The target is a bacterial toxin of the RelE/ParE family, from a type II toxin-antitoxin system. Its binding site is a largely helical surface beside a strand near the N-terminus, and the binder is a nanobody. All structures and outcomes here are computed rather than measured, so they are plausible but unconfirmed predictions.

Target sequence: MTIRFIDEALEEFLDAISYYEEAGSGLGERFQNEVDRCVSSIAARPEIYRIRSGTHRRINLRMFPYYIPYVIKNEILWVLAVAHSSRRPSYWISRRKPVD

Starting nanobody: EVQLVESGGGLVQPGGSLRLSCTASGMTSRDNIMGWYRQAPGNQRELAATITSGGRTNYADSVKGRFTISRDKNTVYLQMNSLKPEDTAVYYCHLKLYLDTGRSEDYWGQGTQVTVSS

Computed backbone of the complex, before any changes:
């Protein structure tokens, strides 16, 4: 399955990487690797994530206070945000419109 | 293909200033992190400063307050002030280019020597 980050999500991803690298050497790379692992696991098993409804349209990072809302459309996994856990879904929900 | 061209190194007295530049060509994506790493003889390569395509900066503690990173599109600059002998190293331009898949590619310059000596 093809993975795509919308522009806003990619900017959030880069900002978080930079933030964590400033907080501790190597933390930015660990953050990037965990995001990559999470998104790749969804893309590798689309039948599981497509069939399971509702609560599986976002994934929480295990080691960082972030979550990744996504949508699967036309065999593309769209990452809508790289969002800090304190941020409410309302700020990225409208991002589905351009993908749809 | 992506290529990085560095310039601006040289010999300077302690307390002096230098400005490094690096121009990236052949990039296929706007989303990237550019920066400078340095390697002194006998040491591992270490981060000096980075700047994202959106302008967010990051500095190593050892250079914070003395170095300023900035960029103009595909060219990154490192203004190095109040230079110390411990800043003597080969400085490498680094580009981490992000694809819209979330994957990244790393590119390195050939290095430019900075020598701070009395």
């Amino acid at each position: 399955m093809t993975i795509r980050f919308i522009d806003e999500a990619l900017e959030e991803f880069l900002d978080a990487i930079s933030y964590y690298e400033e907080a501790g050497s190597g933390l930015g790379e660990r953050f990037q690797n965990e995001v990559d692992r999470c998104v790749s696991s969804i893309a590798a098993r689309p039948e599981i994530y497509r069939i399971r409804s509702g609560t599986h349209r976002r994934i929480n990072l295990r080691m960082f206070p972030y979550y990744i809302p996504y949508v699967i459309k036309n065999e593309i996994l769209w990452v809508l945000a790289v969002a800090h856990s304190s941020r409410r879904p309302s700020y990225w929900i409208s991002r589905r419109k351009p993908v749809d | 293909e992506v290529q990085l061209v560095e310039s601006g190194g040289g010999l300077v007295q302690p307390g002096g200033s230098l400005r490094l530049s690096c121009t990236a060509s052949g990039m296929t994506s706007r989303d990237n992190i550019m920066g400078w790493y340095r390697q002194a003889p006998g040491n591992q390569r270490e981060l000096a400063a980075t700047i994202t395509s959106g302008g967010r900066t990051n500095y190593a503690d050892s250079v914070k307050g003395r170095f300023t990173i900035s960029r103009d599109k595909n060219t990154v600059y490192l203004q190095m002030n109040s230079l110390k002998p411990e800043d003597t190293a080969v400085y490498y331009c680094h580009l981490k280019l992000y694809l819209d898949t979330g994957r990244s590619e790393d590119y390195w310059g050939q290095g430019t020597q900075v020598t701070v000596s009395s």

Numbering is sequential along each chain, not by an antibody scheme. At the start, binder D31 and I33 in CDR1 and Y98 in CDR3 cover a hydrophobic patch around target L10, L14 and I17. In CDR2, R56 and N58 lie further along that helix. Binder D100 pairs with the target's strand, while binder R103 and S104 reach target D36 and Q32, respectively. Each substitution is made in the parent, the best nanobody so far.

The first design makes G102S in CDR3, where the glycine only grazes target F5 and F13. It is level with the parent by the score and is not kept. The pose shifts, leaving the serine in faint contact with target Q32 and D36. Binder T50 gains a hydrogen bond to target S18 and binder I33 reaches target I17 and S18, but packing on target Y19 and R4 is lost, so the changes may cancel.

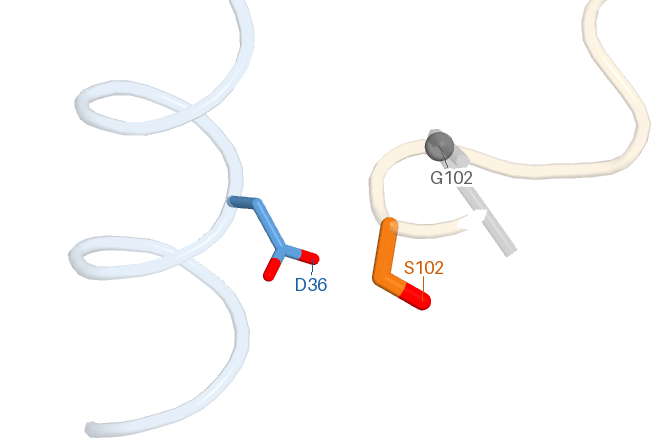
G102S near target D36, with the old binder laid onto the new pose, the old side chain in gray, the new in orange and target residues in blue. Only one of the repeated predictions is pictured each time, with dashes for its possible hydrogen bonds; a bond that most other predictions lack is treated as absent in the text.

S104N replaces a CDR3 serine that hydrogen-bonds to target Q32. By the score, this design is far inferior. No reliable pose is predicted; the amide may be unable to reproduce the hydroxyl's bond, but there are no contacts to check this against.

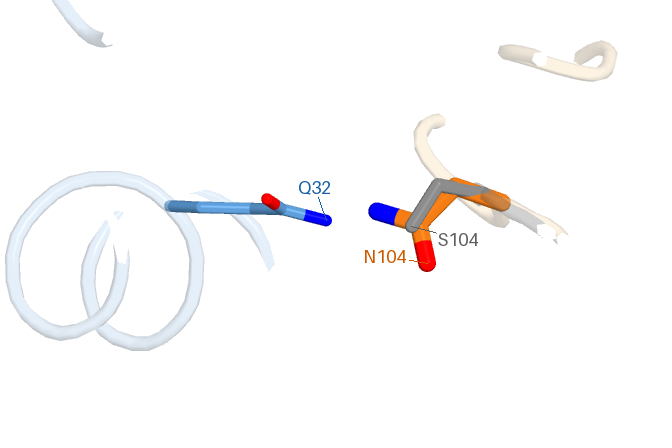
S104N and target Q32, with the variant laid onto the parent's pose.

T101S removes a methyl group from a CDR3 residue that brushes target I3, R4 and F5. The result is far inferior to the parent by the score. The nanobody can no longer be placed with confidence, a loss that the threonine's light contacts do not explain.

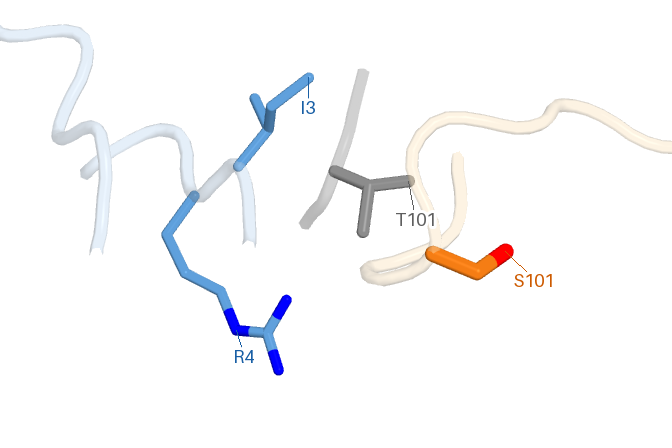
T101S beside target I3 and R4, superimposed on the parent's pose.

T101W puts a large aromatic ring at the same position, on the fringe of the target's strand. The score ranks it far inferior too. Its pose is uncertain, possibly because an indole crowds the space between loop and target.

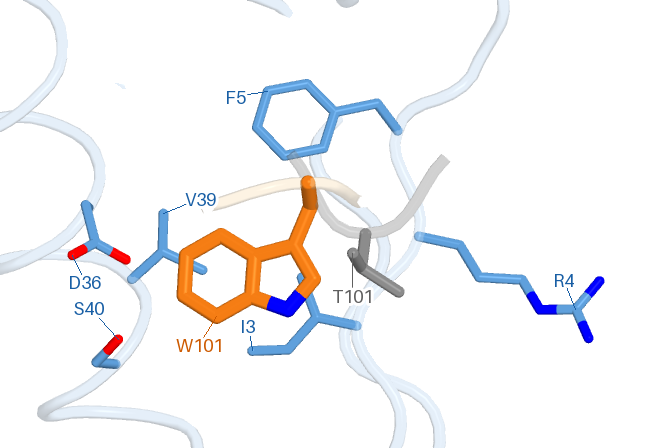
T101W with target I3, R4, F5, D36, V39 and S40.

Y98R changes the tyrosine that rests on target L10, L14, I17 and Q32 and hydrogen-bonds to the last of these. This design is far inferior by the score. No dependable complex emerges, and a flexible, charged side chain is probably a poor replacement for a ring over hydrophobic residues.

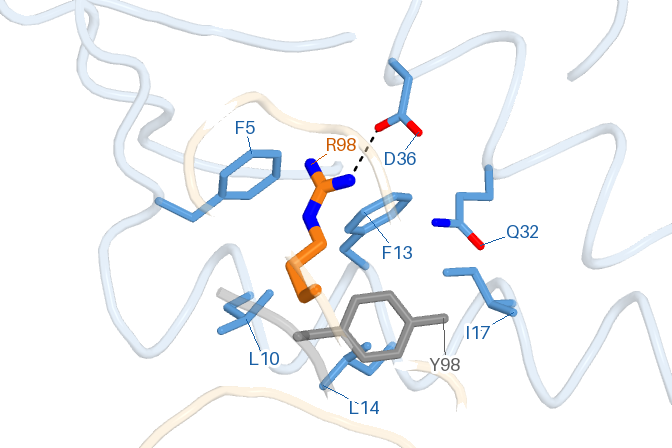
Y98R among target F5, L10, F13, L14, I17, Q32 and D36.

In CDR1, I33Q replaces an isoleucine that leans against target L14. The parent is far superior by the score. The variant has no settled pose, which suggests that this part of the patch also needs a nonpolar partner, since burying an amide costs it hydrogen bonds to water.

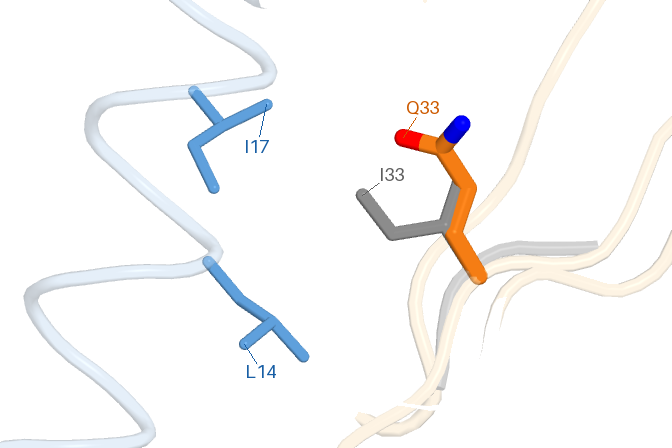
I33Q with target L14 and I17, overlaid on the parent's pose.

L99I moves the branch point of a CDR3 side chain that just reaches target L10. The score is about unchanged, and the starting nanobody remains the parent. Isoleucine makes the same marginal contact, so its shape probably matters little. A new salt bridge from binder R56 to target D15 brings no evident benefit.

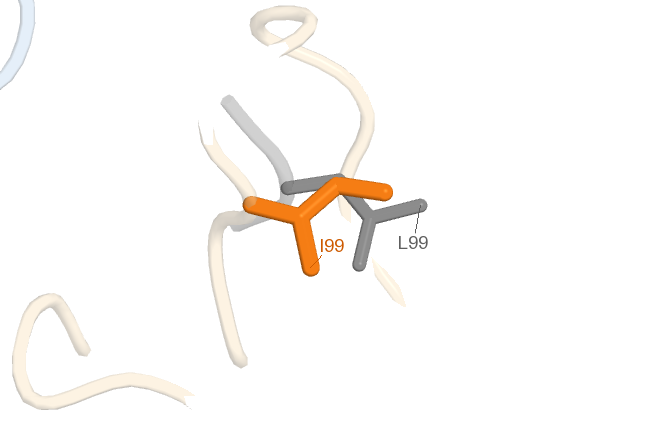
L99I, with no target residue close enough to be drawn.

D100E lengthens the aspartate that packs against target R4, forms a salt bridge with it and shares a backbone hydrogen bond with target F5. Although the charge is preserved, the design is far inferior by the score. It yields no trustworthy pose. The pairing with the strand may depend on a geometry that one extra methylene disturbs.

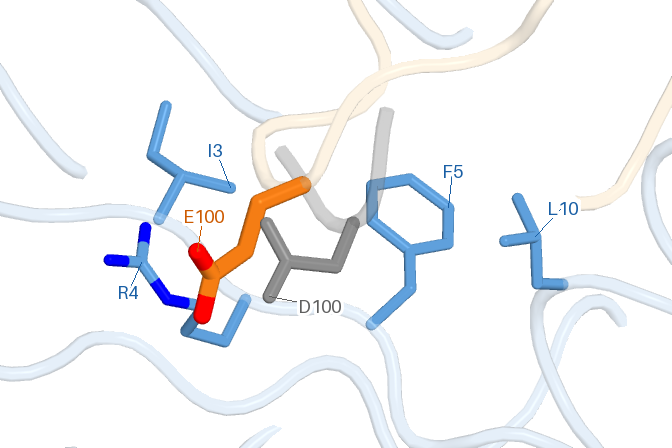
D100E with target I3, R4, F5 and L10, laid onto the parent's pose.

In CDR2, N58T replaces an asparagine that lies against target E22. This design is far superior by the score and becomes the parent. The threonine contacts both target E21 and E22, binder L47 also meets target E21, and the backbone of binder Y59 gains a hydrogen bond to target E22. A compact, beta-branched residue suits a strand and may let this edge of the nanobody settle against the helix.

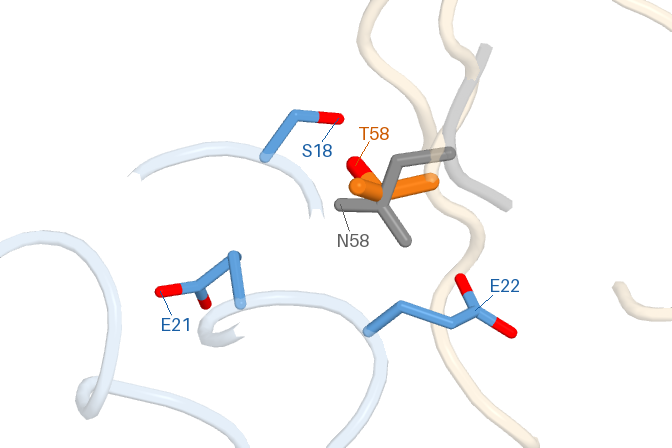
N58T with target S18, E21 and E22.

R56N shortens and neutralizes the CDR2 arginine that stretches across target D15, S18 and Y19. Against the new parent, it is far inferior by the score. The prediction gives no clear placement. Asparagine likely lacks the reach to cover this surface, and it offers no positive charge to complement target D15.

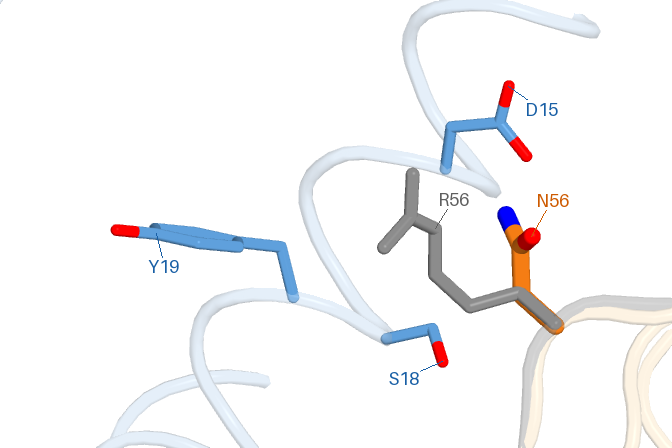
R56N with target D15, S18 and Y19, superimposed on the parent's pose.

T101S is now made alongside T58, with binder T101 still skimming target I3, R4 and F5. This time the design is comparable to the parent by the score, and it is not carried forward. The serine stays in light contact with target I3 and F5. The methyl group is thus not always needed, and the improved CDR2 contact may make the complex more tolerant.

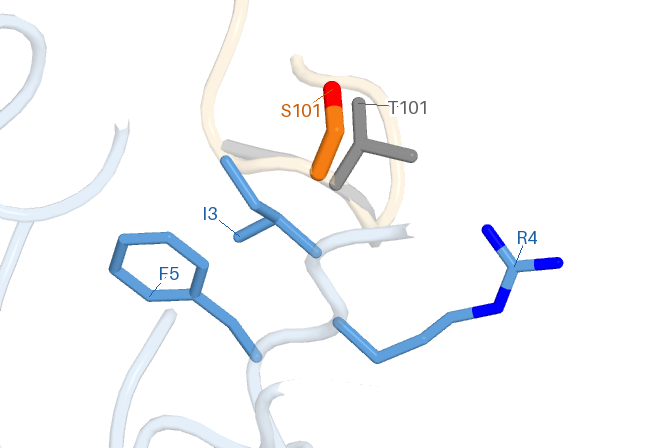
T101S with target I3, R4 and F5.

S104Y puts a ring in place of the serine that bonds to target Q32. The score hardly separates it from the parent, which stays. Tyrosine keeps the hydrogen bond and adds packing on that glutamine, while binder R56 forms a salt bridge with target D15. A hydroxyl may matter more than size here, though asparagine was tried only in the earlier parent.

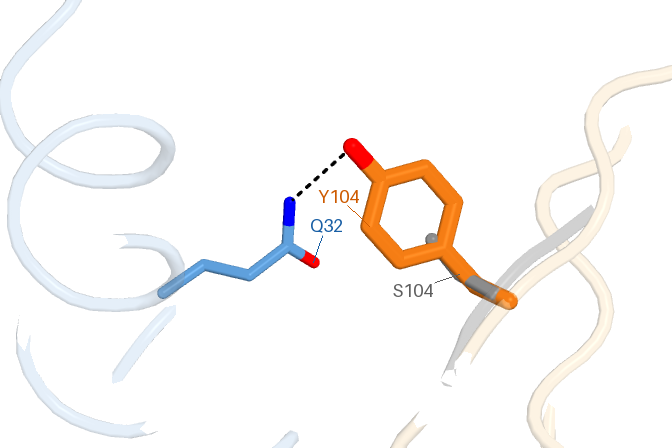
S104Y beside target Q32.

Y98F removes the hydroxyl from a tyrosine that, in this parent, contacts target F13, L14 and I17 and both touches and hydrogen-bonds to target Q32. The design is superior by the score, and F98 joins T58 in the parent. The ring gives up the glutamine and sits on target L10, F13, L14 and I17. This wholly nonpolar fit appears to outweigh the lost bond and some lost packing on target S18 and E21.

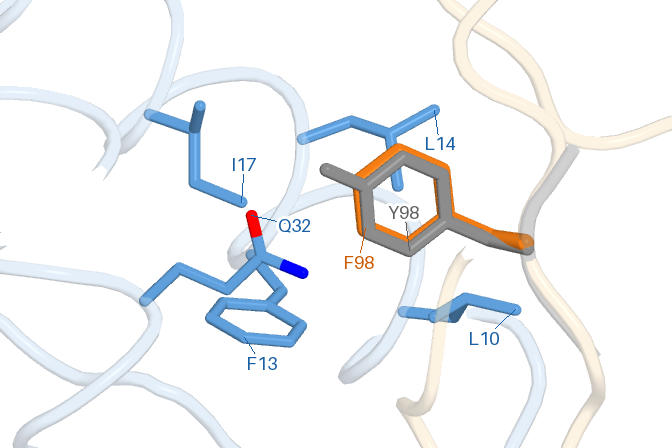
Y98F with target L10, F13, L14, I17 and Q32.

F98W enlarges the ring that now covers target L10, F13, L14 and I17. By the score, the outcome is far inferior. No convincing pose is found. Aromatic character alone seems insufficient, and the patch may have room for only a single ring.

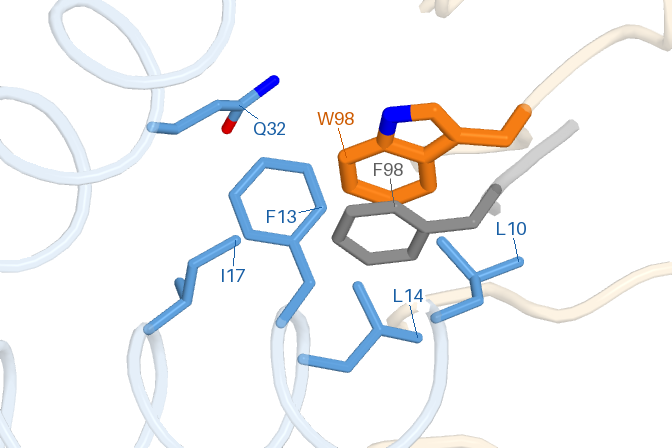
F98W with target L10, F13, L14, I17 and Q32.

D31H replaces the CDR1 aspartate resting on target L10. The design is on a par with the parent by the score and is not retained. Histidine hydrogen-bonds to target D7 and contacts target D7, L10 and E11, but binder F98 loses its contact with target L10. The gain at the rim may be offset at the center.

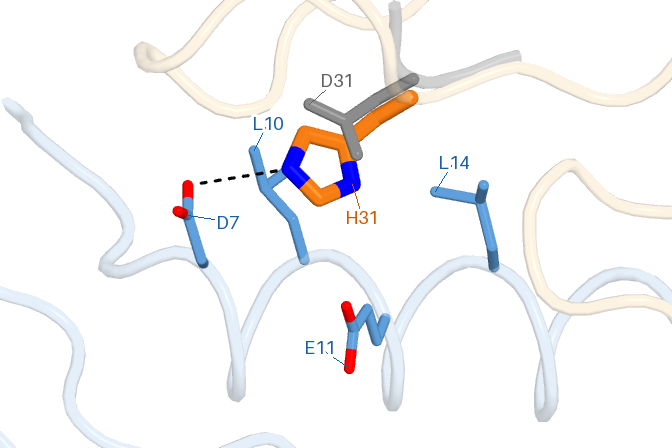
D31H with target D7, L10, E11 and L14.

Y59L changes the CDR2 residue whose backbone hydrogen-bonds to target E22. It is inferior by the score, so the tyrosine stays. The backbone bond survives, and the contacts do not account for the decline. The ring may help support the nanobody's own structure.

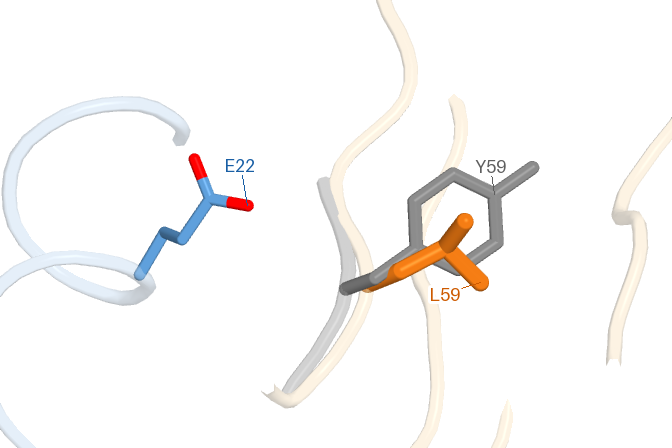
Y59L beside target E22.

The best design carries N58T and Y98F. It is far superior to the start by the score, and its interface is predicted with confidence.

Final nanobody: EVQLVESGGGLVQPGGSLRLSCTASGMTSRDNIMGWYRQAPGNQRELAATITSGGRTTYADSVKGRFTISRDKNTVYLQMNSLKPEDTAVYYCHLKLFLDTGRSEDYWGQGTQVTVSS

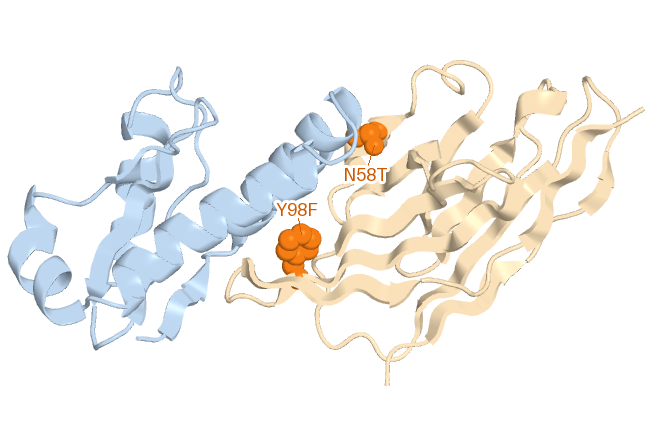
The whole final complex, with the target in pale blue, the binder in pale orange and the side chains changed by N58T and Y98F as orange spheres.

The predictions favor a nonpolar center, with phenylalanine at binder position 98 over target L10, F13, L14 and I17, supported by binder I33. Along the helix, they favor a long, positive arginine at binder position 56 against target D15 and a compact threonine at 58 against target S18 and E22. Tyrosine is preferred to leucine at binder position 59, whose backbone bonds to target E22. At the strand, they favor the short aspartate at binder position 100, pairing with target R4 and the backbone of target F5. Either serine or tyrosine at binder position 104 supplies a hydrogen bond to target Q32.

Binder positions 31, 99 and 102 tolerate the substitutions tried, without a predicted gain, and serine at 101 is tolerated only once T58 is present. The changes to avoid in the binder, by these predictions, are arginine or tryptophan at 98, glutamine at 33, asparagine at 56 or 104, glutamate at 100 and tryptophan at 101, bearing in mind that each was judged in only one parent.